Mutations in an antibody Fv against a DUF433 domain-containing protein

The target was a DUF433 domain-containing protein from candidate division MSBL1.

Target sequence: MSETVKEAKIVKDEKMGGAARLEGTRVRVMDIVKKYEILGYSAEEISQAFGVSVKDVFDALSYYQDHREEVRSEIREQRDFVEKYRSSAET

Starting Fv, with heavy (HC) and light (LC) chains each numbered sequentially: VH: EVQLVESGGGLIQPGGSLRLSCVVSGFTISSYPISWIRQAPGKGLEWVSVITSRGQTKYADSVKGRFTISRDSSQNTLYLQMNSLRAEDTAVYYCARILPPGSAWGQGTLVTVSS VL: DIQMTQSPSPLSASVGDRVTITCQASQDIYIDLNWYQQKPGKAPKLLIHDASNLQAGVPSRFSGSGSGTDFTFTISSLQPEDIATYYCQQSDGYPFTFGGGTKVEIK

Structure prediction before any mutation:
Amino acid sequence: MSETVKEAKIVKDEKMGGAARLEGTRVRVMDIVKKYEILGYSAEEISQAFGVSVKDVFDALSYYQDHREEVRSEIREQRDFVEKYRSSAET
Amino acid sequence: EVQLVESGGGLIQPGGSLRLSCVVSGFTISSYPISWIRQAPGKGLEWVSVITSRGQTKYADSVKGRFTISRDSSQNTLYLQMNSLRAEDTAVYYCARILPPGSAWGQGTLVTVSS
Amino acid sequence: DIQMTQSPSPLSASVGDRVTITCQASQDIYIDLNWYQQKPGKAPKLLIHDASNLQAGVPSRFSGSGSGTDFTFTISSLQPEDIATYYCQQSDGYPFTFGGGTKVEIK
């Protein structure tokens, strides 16, 4: 009996604007990174919040380590939009 | 059983200082973000401050520079140091774990800032 | 800061009525929206997290829906014990913000 181990549960396709996400969900890697890095959630809290396994959370965080600029750009882009609007209104 | 018990509320004059405490049992406070939330009499809920599991602190603009959140992990206790108190700081102060899906709230402690 | 606009406030209904409360965020918050119930003199109680997920032990007559900026909280058949003030709260980013509350009363 052969044993195949599938480790990749992160997909990029047409869904969610092409953002990396957990396979079979609408949970983006960016969403997990935001909760973990910015909001300070534990991996267990993220797992419960999104209805995904703790392994899935760590898989997303691992993907992030390999694709930091991709994910940071997505987070930064949302932040830069807000700052641009605020700066324009004040000028 | 999860319990959060606030204490240290009372009557204080404007410009005064007060330290609130929140003794936690049933979970380790350094494992979860823990917040202070306040509610002025007859008004809605306002988030005040958080300390995250990694020790980051954040504050509402209305209290920034005047309030300091901290914790003592050995006593499983959260603190809120409130300086330069104003009448608008009058509220019931709750300590709470509010990041879903976890939810736990204390009973609250009343702070009244009045001349 | 993300403003949360909640309506109606207040709300009067009869026992057995379907009650609907809406909450609108000033920006896209995905599904990071929670619903709390607060009774007089008590701490808030989380009913629904992340838009639609019912907390354990919360009766099935409570439900939530929505994503992005528009969210709805529903009590399918109002009971006397549901008299309370209801708050939405976003957990998309600090500072966390609450709606102004909807006080539900029996007429």

All structures and mutational effects were inferred from computed predictions rather than measured.

Mutant 1. Compared with the starting Fv, the first template, the binder carrying HC R54K and LC D32Q showed a loss of predicted affinity. HC R54, in CDR-H2, had rested against target Y36 and hydrogen-bonded to its backbone, while LC D32, in CDR-L1, had formed a salt bridge with target K35. The mutant could not be placed reliably. Lysine offers fewer hydrogen bonds than arginine and glutamine lacks aspartate's charge, so either mutation could have been responsible.

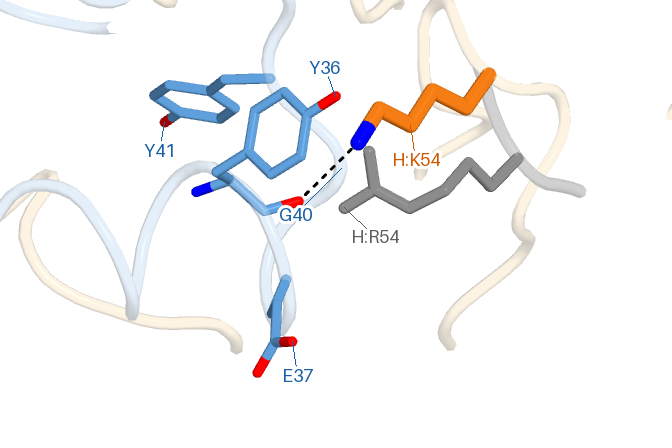
HC R54K with target Y36, E37, G40 and Y41; close-ups show the old side chain in gray, the new in orange and target residues in blue. Each close-up shows one of several predicted models, with close polar atoms joined by dashes; only those that persist from model to model count as bonds in the text.

Mutant 2. Incorporating LC D50V, in CDR-L2, was predicted to reduce affinity. The aspartate had only grazed target A49, yet with valine the binding mode became uncertain. So slight a contact did not explain the loss.

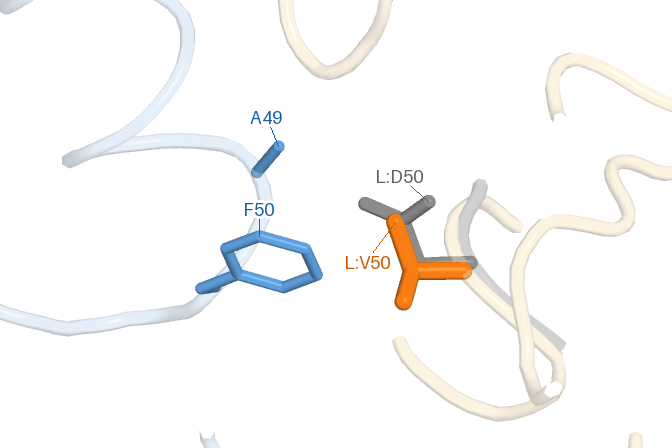
LC D50V with target A49 and F50.

Mutant 3. HC Q56S and HC L99F likely made the Fv a looser binder than the template, as modelled. HC Q56, in CDR-H2, had brushed target E37 and I38, and HC L99, in CDR-H3, had lain against target Y41. No dependable pose emerged. A rigid phenyl ring may have crowded that tyrosine, but the two mutations were not separated.

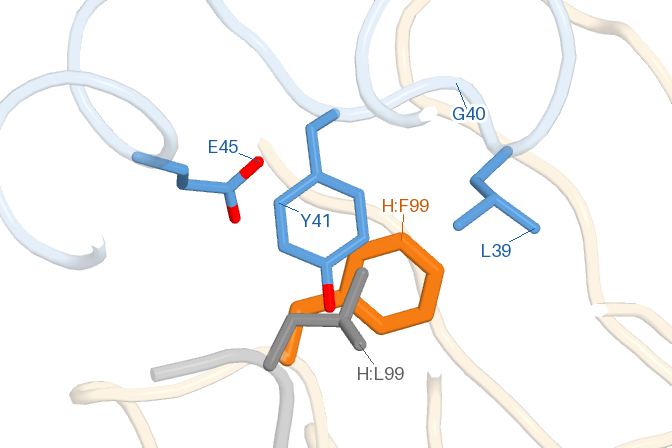
HC L99F with target L39, G40, Y41 and E45.

Mutant 4. The binder with LC S91V, in CDR-L3, was expected to bind less avidly than the template. The serine had made marginal contact with target L39 and Y41, and the mutant's placement was unresolved. A branched, nonpolar side chain may have fitted this site poorly.

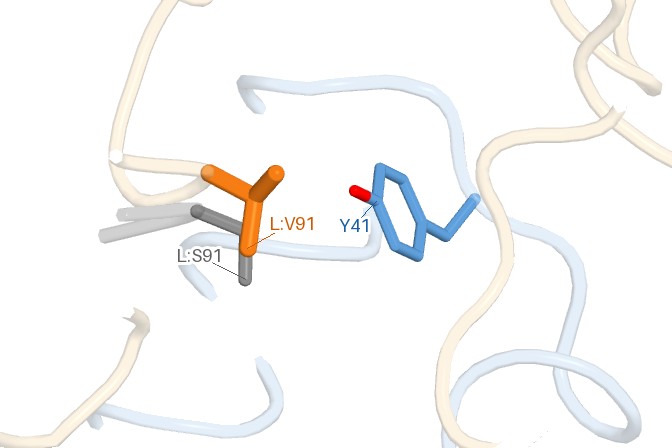
LC S91V with target Y41.

Mutant 5. Relative to the template, the binder carrying HC Y32K and HC P101L lost computed affinity. HC Y32, in CDR-H1, had leaned on target E45, and HC P101, in CDR-H3, on target Q48 and A49. The mutant had no well-defined pose. Replacing either ring with a more flexible side chain could have loosened the fit against this target helix.

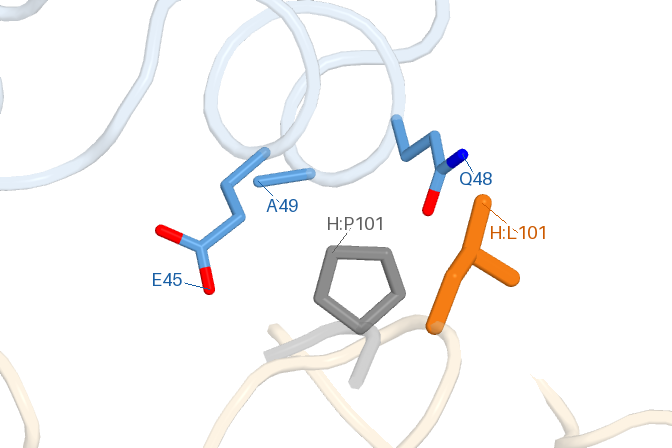
HC P101L, laid onto the earlier design's pose, with target E45, Q48 and A49.

Mutant 6. Incorporating HC P33S, in CDR-H1, was predicted to boost affinity. The proline had sat against target G40; serine instead made a backbone hydrogen bond to target E45, plausibly through the amide hydrogen that proline lacks. The pose shifted, so that HC S53 hydrogen-bonded to target E45 and the S42 backbone, and HC R54 settled against target G40. These gains apparently outweighed the lost salt bridge between LC D32 and target K35. This mutant became the template.

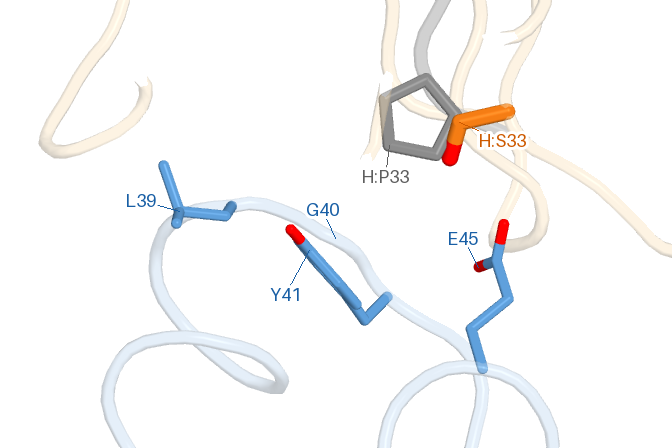
HC P33S with target L39, G40, Y41 and E45.

Mutant 7. LC Y94I, in CDR-L3, made the Fv a looser predicted binder than the template. The tyrosine had covered target L39 and hydrogen-bonded to its backbone, whereas isoleucine, shorter and without a hydroxyl, scarcely reached it. The new contacts of HC S53 and R54 also disappeared, suggesting that the tyrosine helped position both chains.

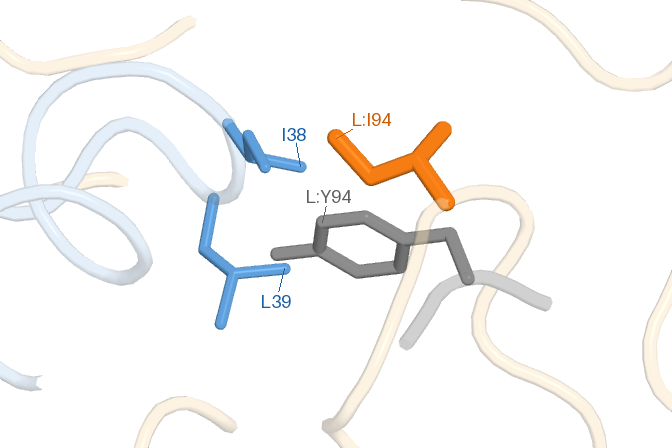
LC Y94I with target I38 and L39.

Mutant 8. The binder with LC Y30S, in CDR-L1, was expected to bind about as avidly as the template. The tyrosine had skimmed target R28, D31 and Q78, and serine still brushed R28 and Q78. The ring seemed to add little here, and the template was retained.

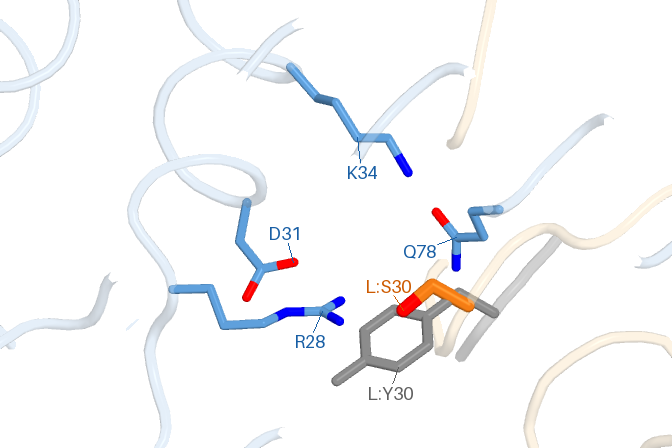
LC Y30S with target R28, D31, K34 and Q78.

Mutant 9. Compared with the template, the binder carrying HC Y32H showed essentially no change in predicted affinity. Histidine met target E45 more lightly than tyrosine had, and HC S53 lost its hydrogen bond to the target G40 backbone. The smaller aromatic ring appeared tolerable, but was not carried forward.

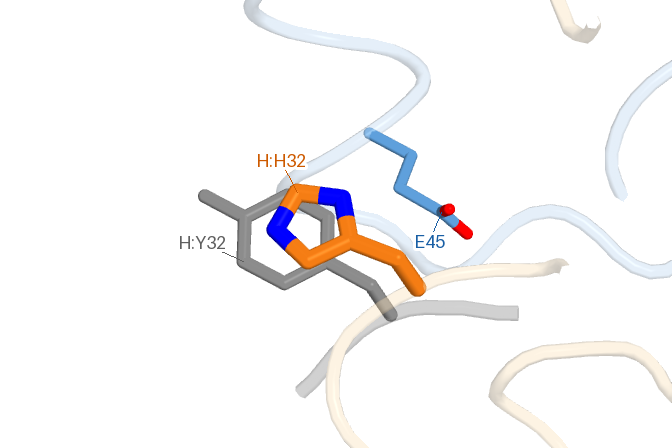
HC Y32H with target E45.

Mutant 10. Incorporating HC R54A reduced the computed affinity. The arginine had stretched across target Y36, G40 and Y41 while hydrogen-bonding to the Y36 backbone. Alanine made no lasting contact, and HC S53 lost its bonds to the backbone of target G40 and S42. Arginine's reach and its guanidinium donors probably anchored CDR-H2.

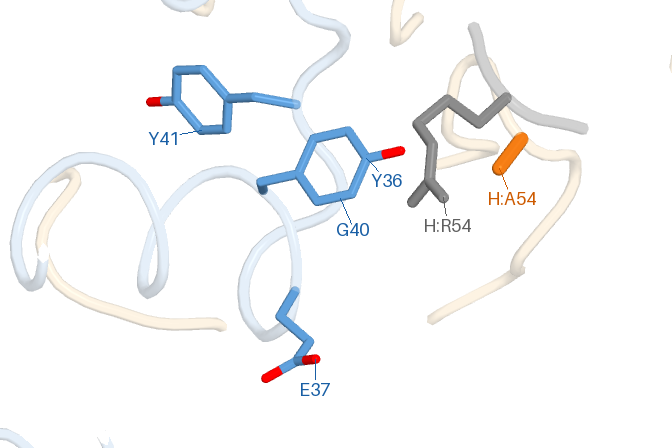
HC R54A with target Y36, E37, G40 and Y41.

Mutant 11. LC S91D likely made the Fv a tighter binder than the template, by prediction. Like serine, aspartate only grazed target L39, so its own contacts did not explain the gain. Elsewhere, HC S33 came against target Y41 and added a hydrogen bond to target E45, and HC L99 reached target K35, although HC S53 lost its bond to the target G40 backbone. Given the earlier valine result, a polar residue here may have indirectly helped seat the HC loops. This mutant became the template.

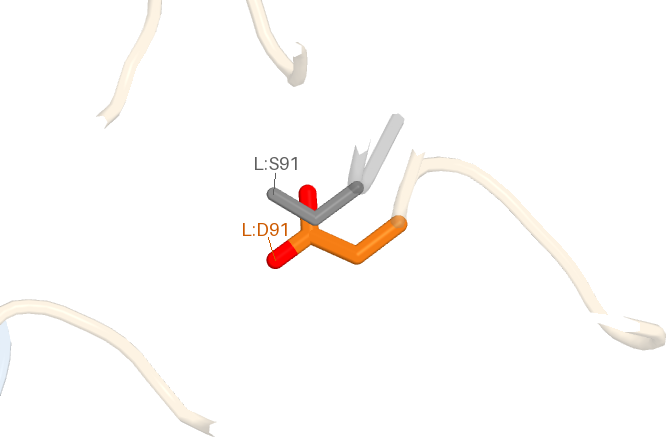
LC S91D, with no target residue close enough to be drawn.

Mutant 12. The binder with HC I98L and LC Y30S was expected to bind more avidly than the template. Neither residue at HC position 98, in CDR-H3, touched the target consistently. In this template, LC Y30 had hydrogen-bonded to target R28 and rested on R28 and Q78. Serine only brushed them, while the LC D28 backbone and LC D92 gained hydrogen bonds to target Q78. Removing the ring may have opened access to that glutamine, or leucine may have adjusted CDR-H3. LC Y30S alone had been neutral on an earlier template, and neither mutation could be credited individually. Both were carried forward.

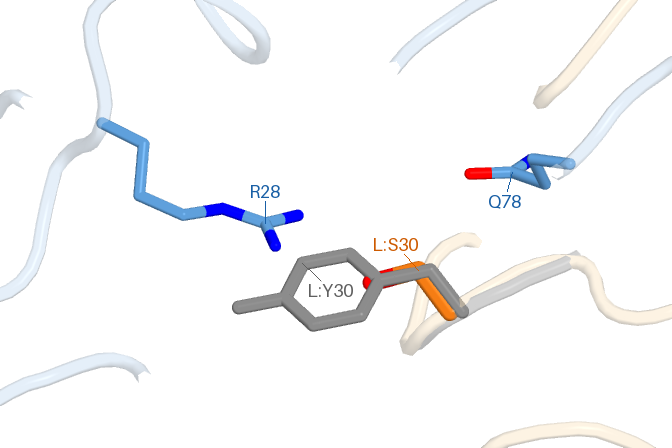
LC Y30S, with the old binder laid onto the new pose, beside target R28 and Q78.

Mutant 13. Compared with the template, the binder carrying HC R54V showed a loss of modelled affinity. Arginine had bonded to the target Y36 backbone and spanned Y36, G40, Y41 and S42; valine kept only a faint contact with G40. LC Q27 also parted from target V82, and LC D28 from target Q78. As with alanine, a short nonpolar residue seemed unable to replace the anchor.

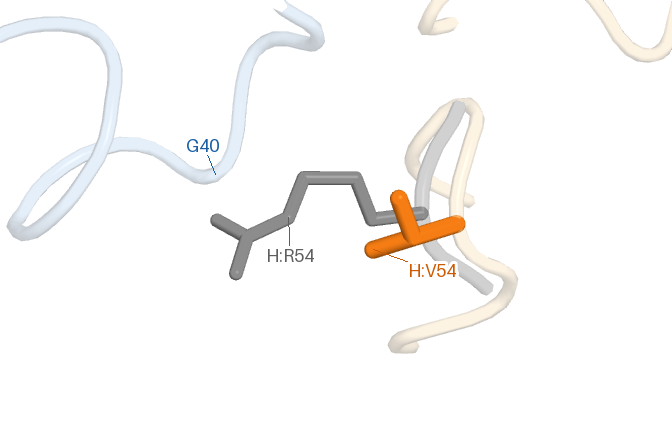
HC R54V, with the old binder laid onto the new pose, beside target G40.

Mutant 14. Incorporating HC P101L and LC Y94W was predicted to reduce affinity sharply. Tryptophan preserved tyrosine's packing and backbone hydrogen bond at target L39, while leucine lay against target Q48 rather than proline's partner, A49. HC Y32 and L99 also gained contact with target Q48, but HC L99 left target K35 and Y41, and LC D92 lost its bond to target Q78. CDR-H3 may have been displaced, though either the lost proline or the bulkier indole could have caused this.

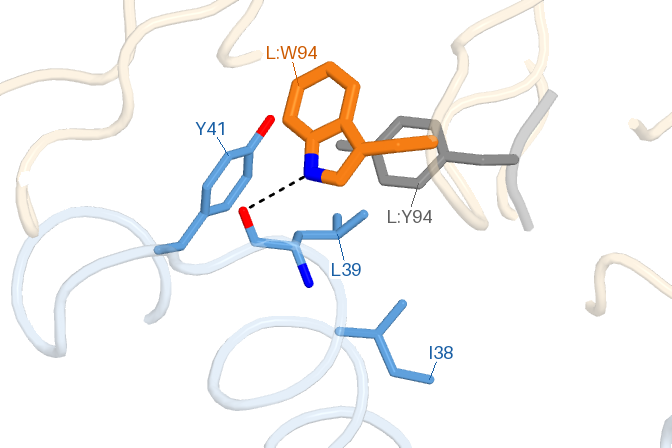
LC Y94W with target I38, L39 and Y41.

Mutant 15. HC S53E, in CDR-H2, made the Fv a far looser predicted binder than the template. Serine had hydrogen-bonded to target E45 and the S42 backbone, whereas glutamate merely lay against S42. HC S33 lost a hydrogen bond to target E45, and HC R54 traded its packing against target Y41 and S42 for a bond to the Y41 backbone. Replacing a small donor with a larger carboxylate near target E45 probably introduced repulsion and crowding.

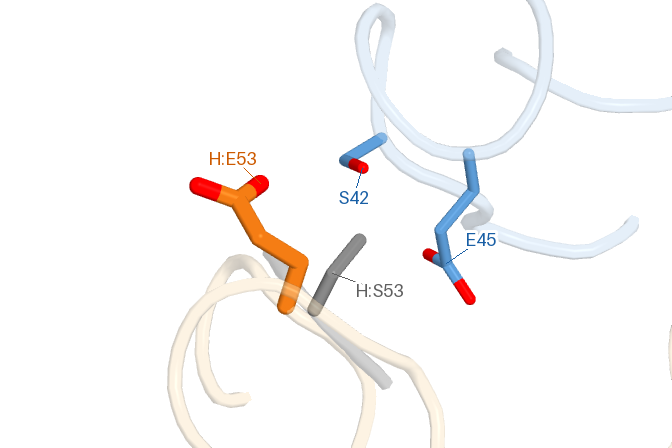
HC S53E, with the old binder laid onto the new pose, beside target S42 and E45.

The best design was mutant 12, which carried HC P33S, HC I98L, LC Y30S and LC S91D. It was predicted to bind far better than the starting Fv, with a confidently modelled interface.

Final Fv: VH: EVQLVESGGGLIQPGGSLRLSCVVSGFTISSYSISWIRQAPGKGLEWVSVITSRGQTKYADSVKGRFTISRDSSQNTLYLQMNSLRAEDTAVYYCARLLPPGSAWGQGTLVTVSS VL: DIQMTQSPSPLSASVGDRVTITCQASQDISIDLNWYQQKPGKAPKLLIHDASNLQAGVPSRFSGSGSGTDFTFTISSLQPEDIATYYCQQDDGYPFTFGGGTKVEIK

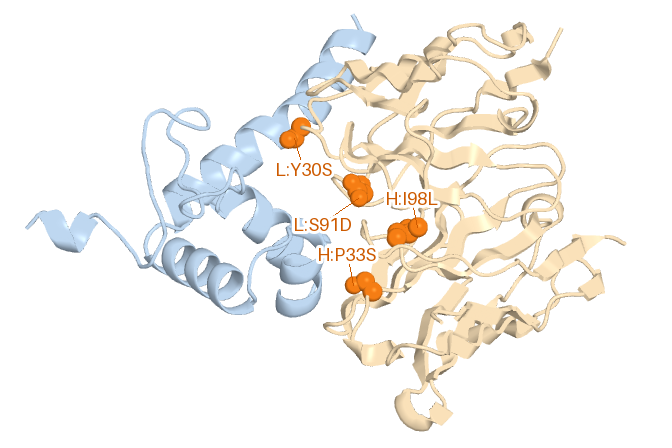
The final complex, with the target in pale blue, the binder in pale orange and side chains that differ from the start as orange spheres.

Overall, the predictions favored a binder that supplied hydrogen bonds to target E45 and to the backbone between target Y36 and S42. This called for small serines at HC 33 and 53, a long arginine at HC 54, and an aromatic donor, tyrosine, at LC 94. HC L99 and P101 provided nonpolar packing around target Y41 and A49, and LC F96 against target L39. Acidic LC D32 and D92 paired with target K34 in the final model, while LC D28 and D92 engaged target Q78. Aspartate was preferred at LC 91, HC 32 accepted tyrosine or histidine, and serine at LC 30 was favored together with leucine at HC 98.

The predictions disfavored glutamate at HC 53 most strongly among single mutations, and also proline at HC 33, short nonpolar residues at HC 54, isoleucine at LC 94 and valine at LC 50 or 91. Bulkier residues at HC 99 or 101 also accompanied predicted losses, but only in double mutants, so their individual cost remained uncertain.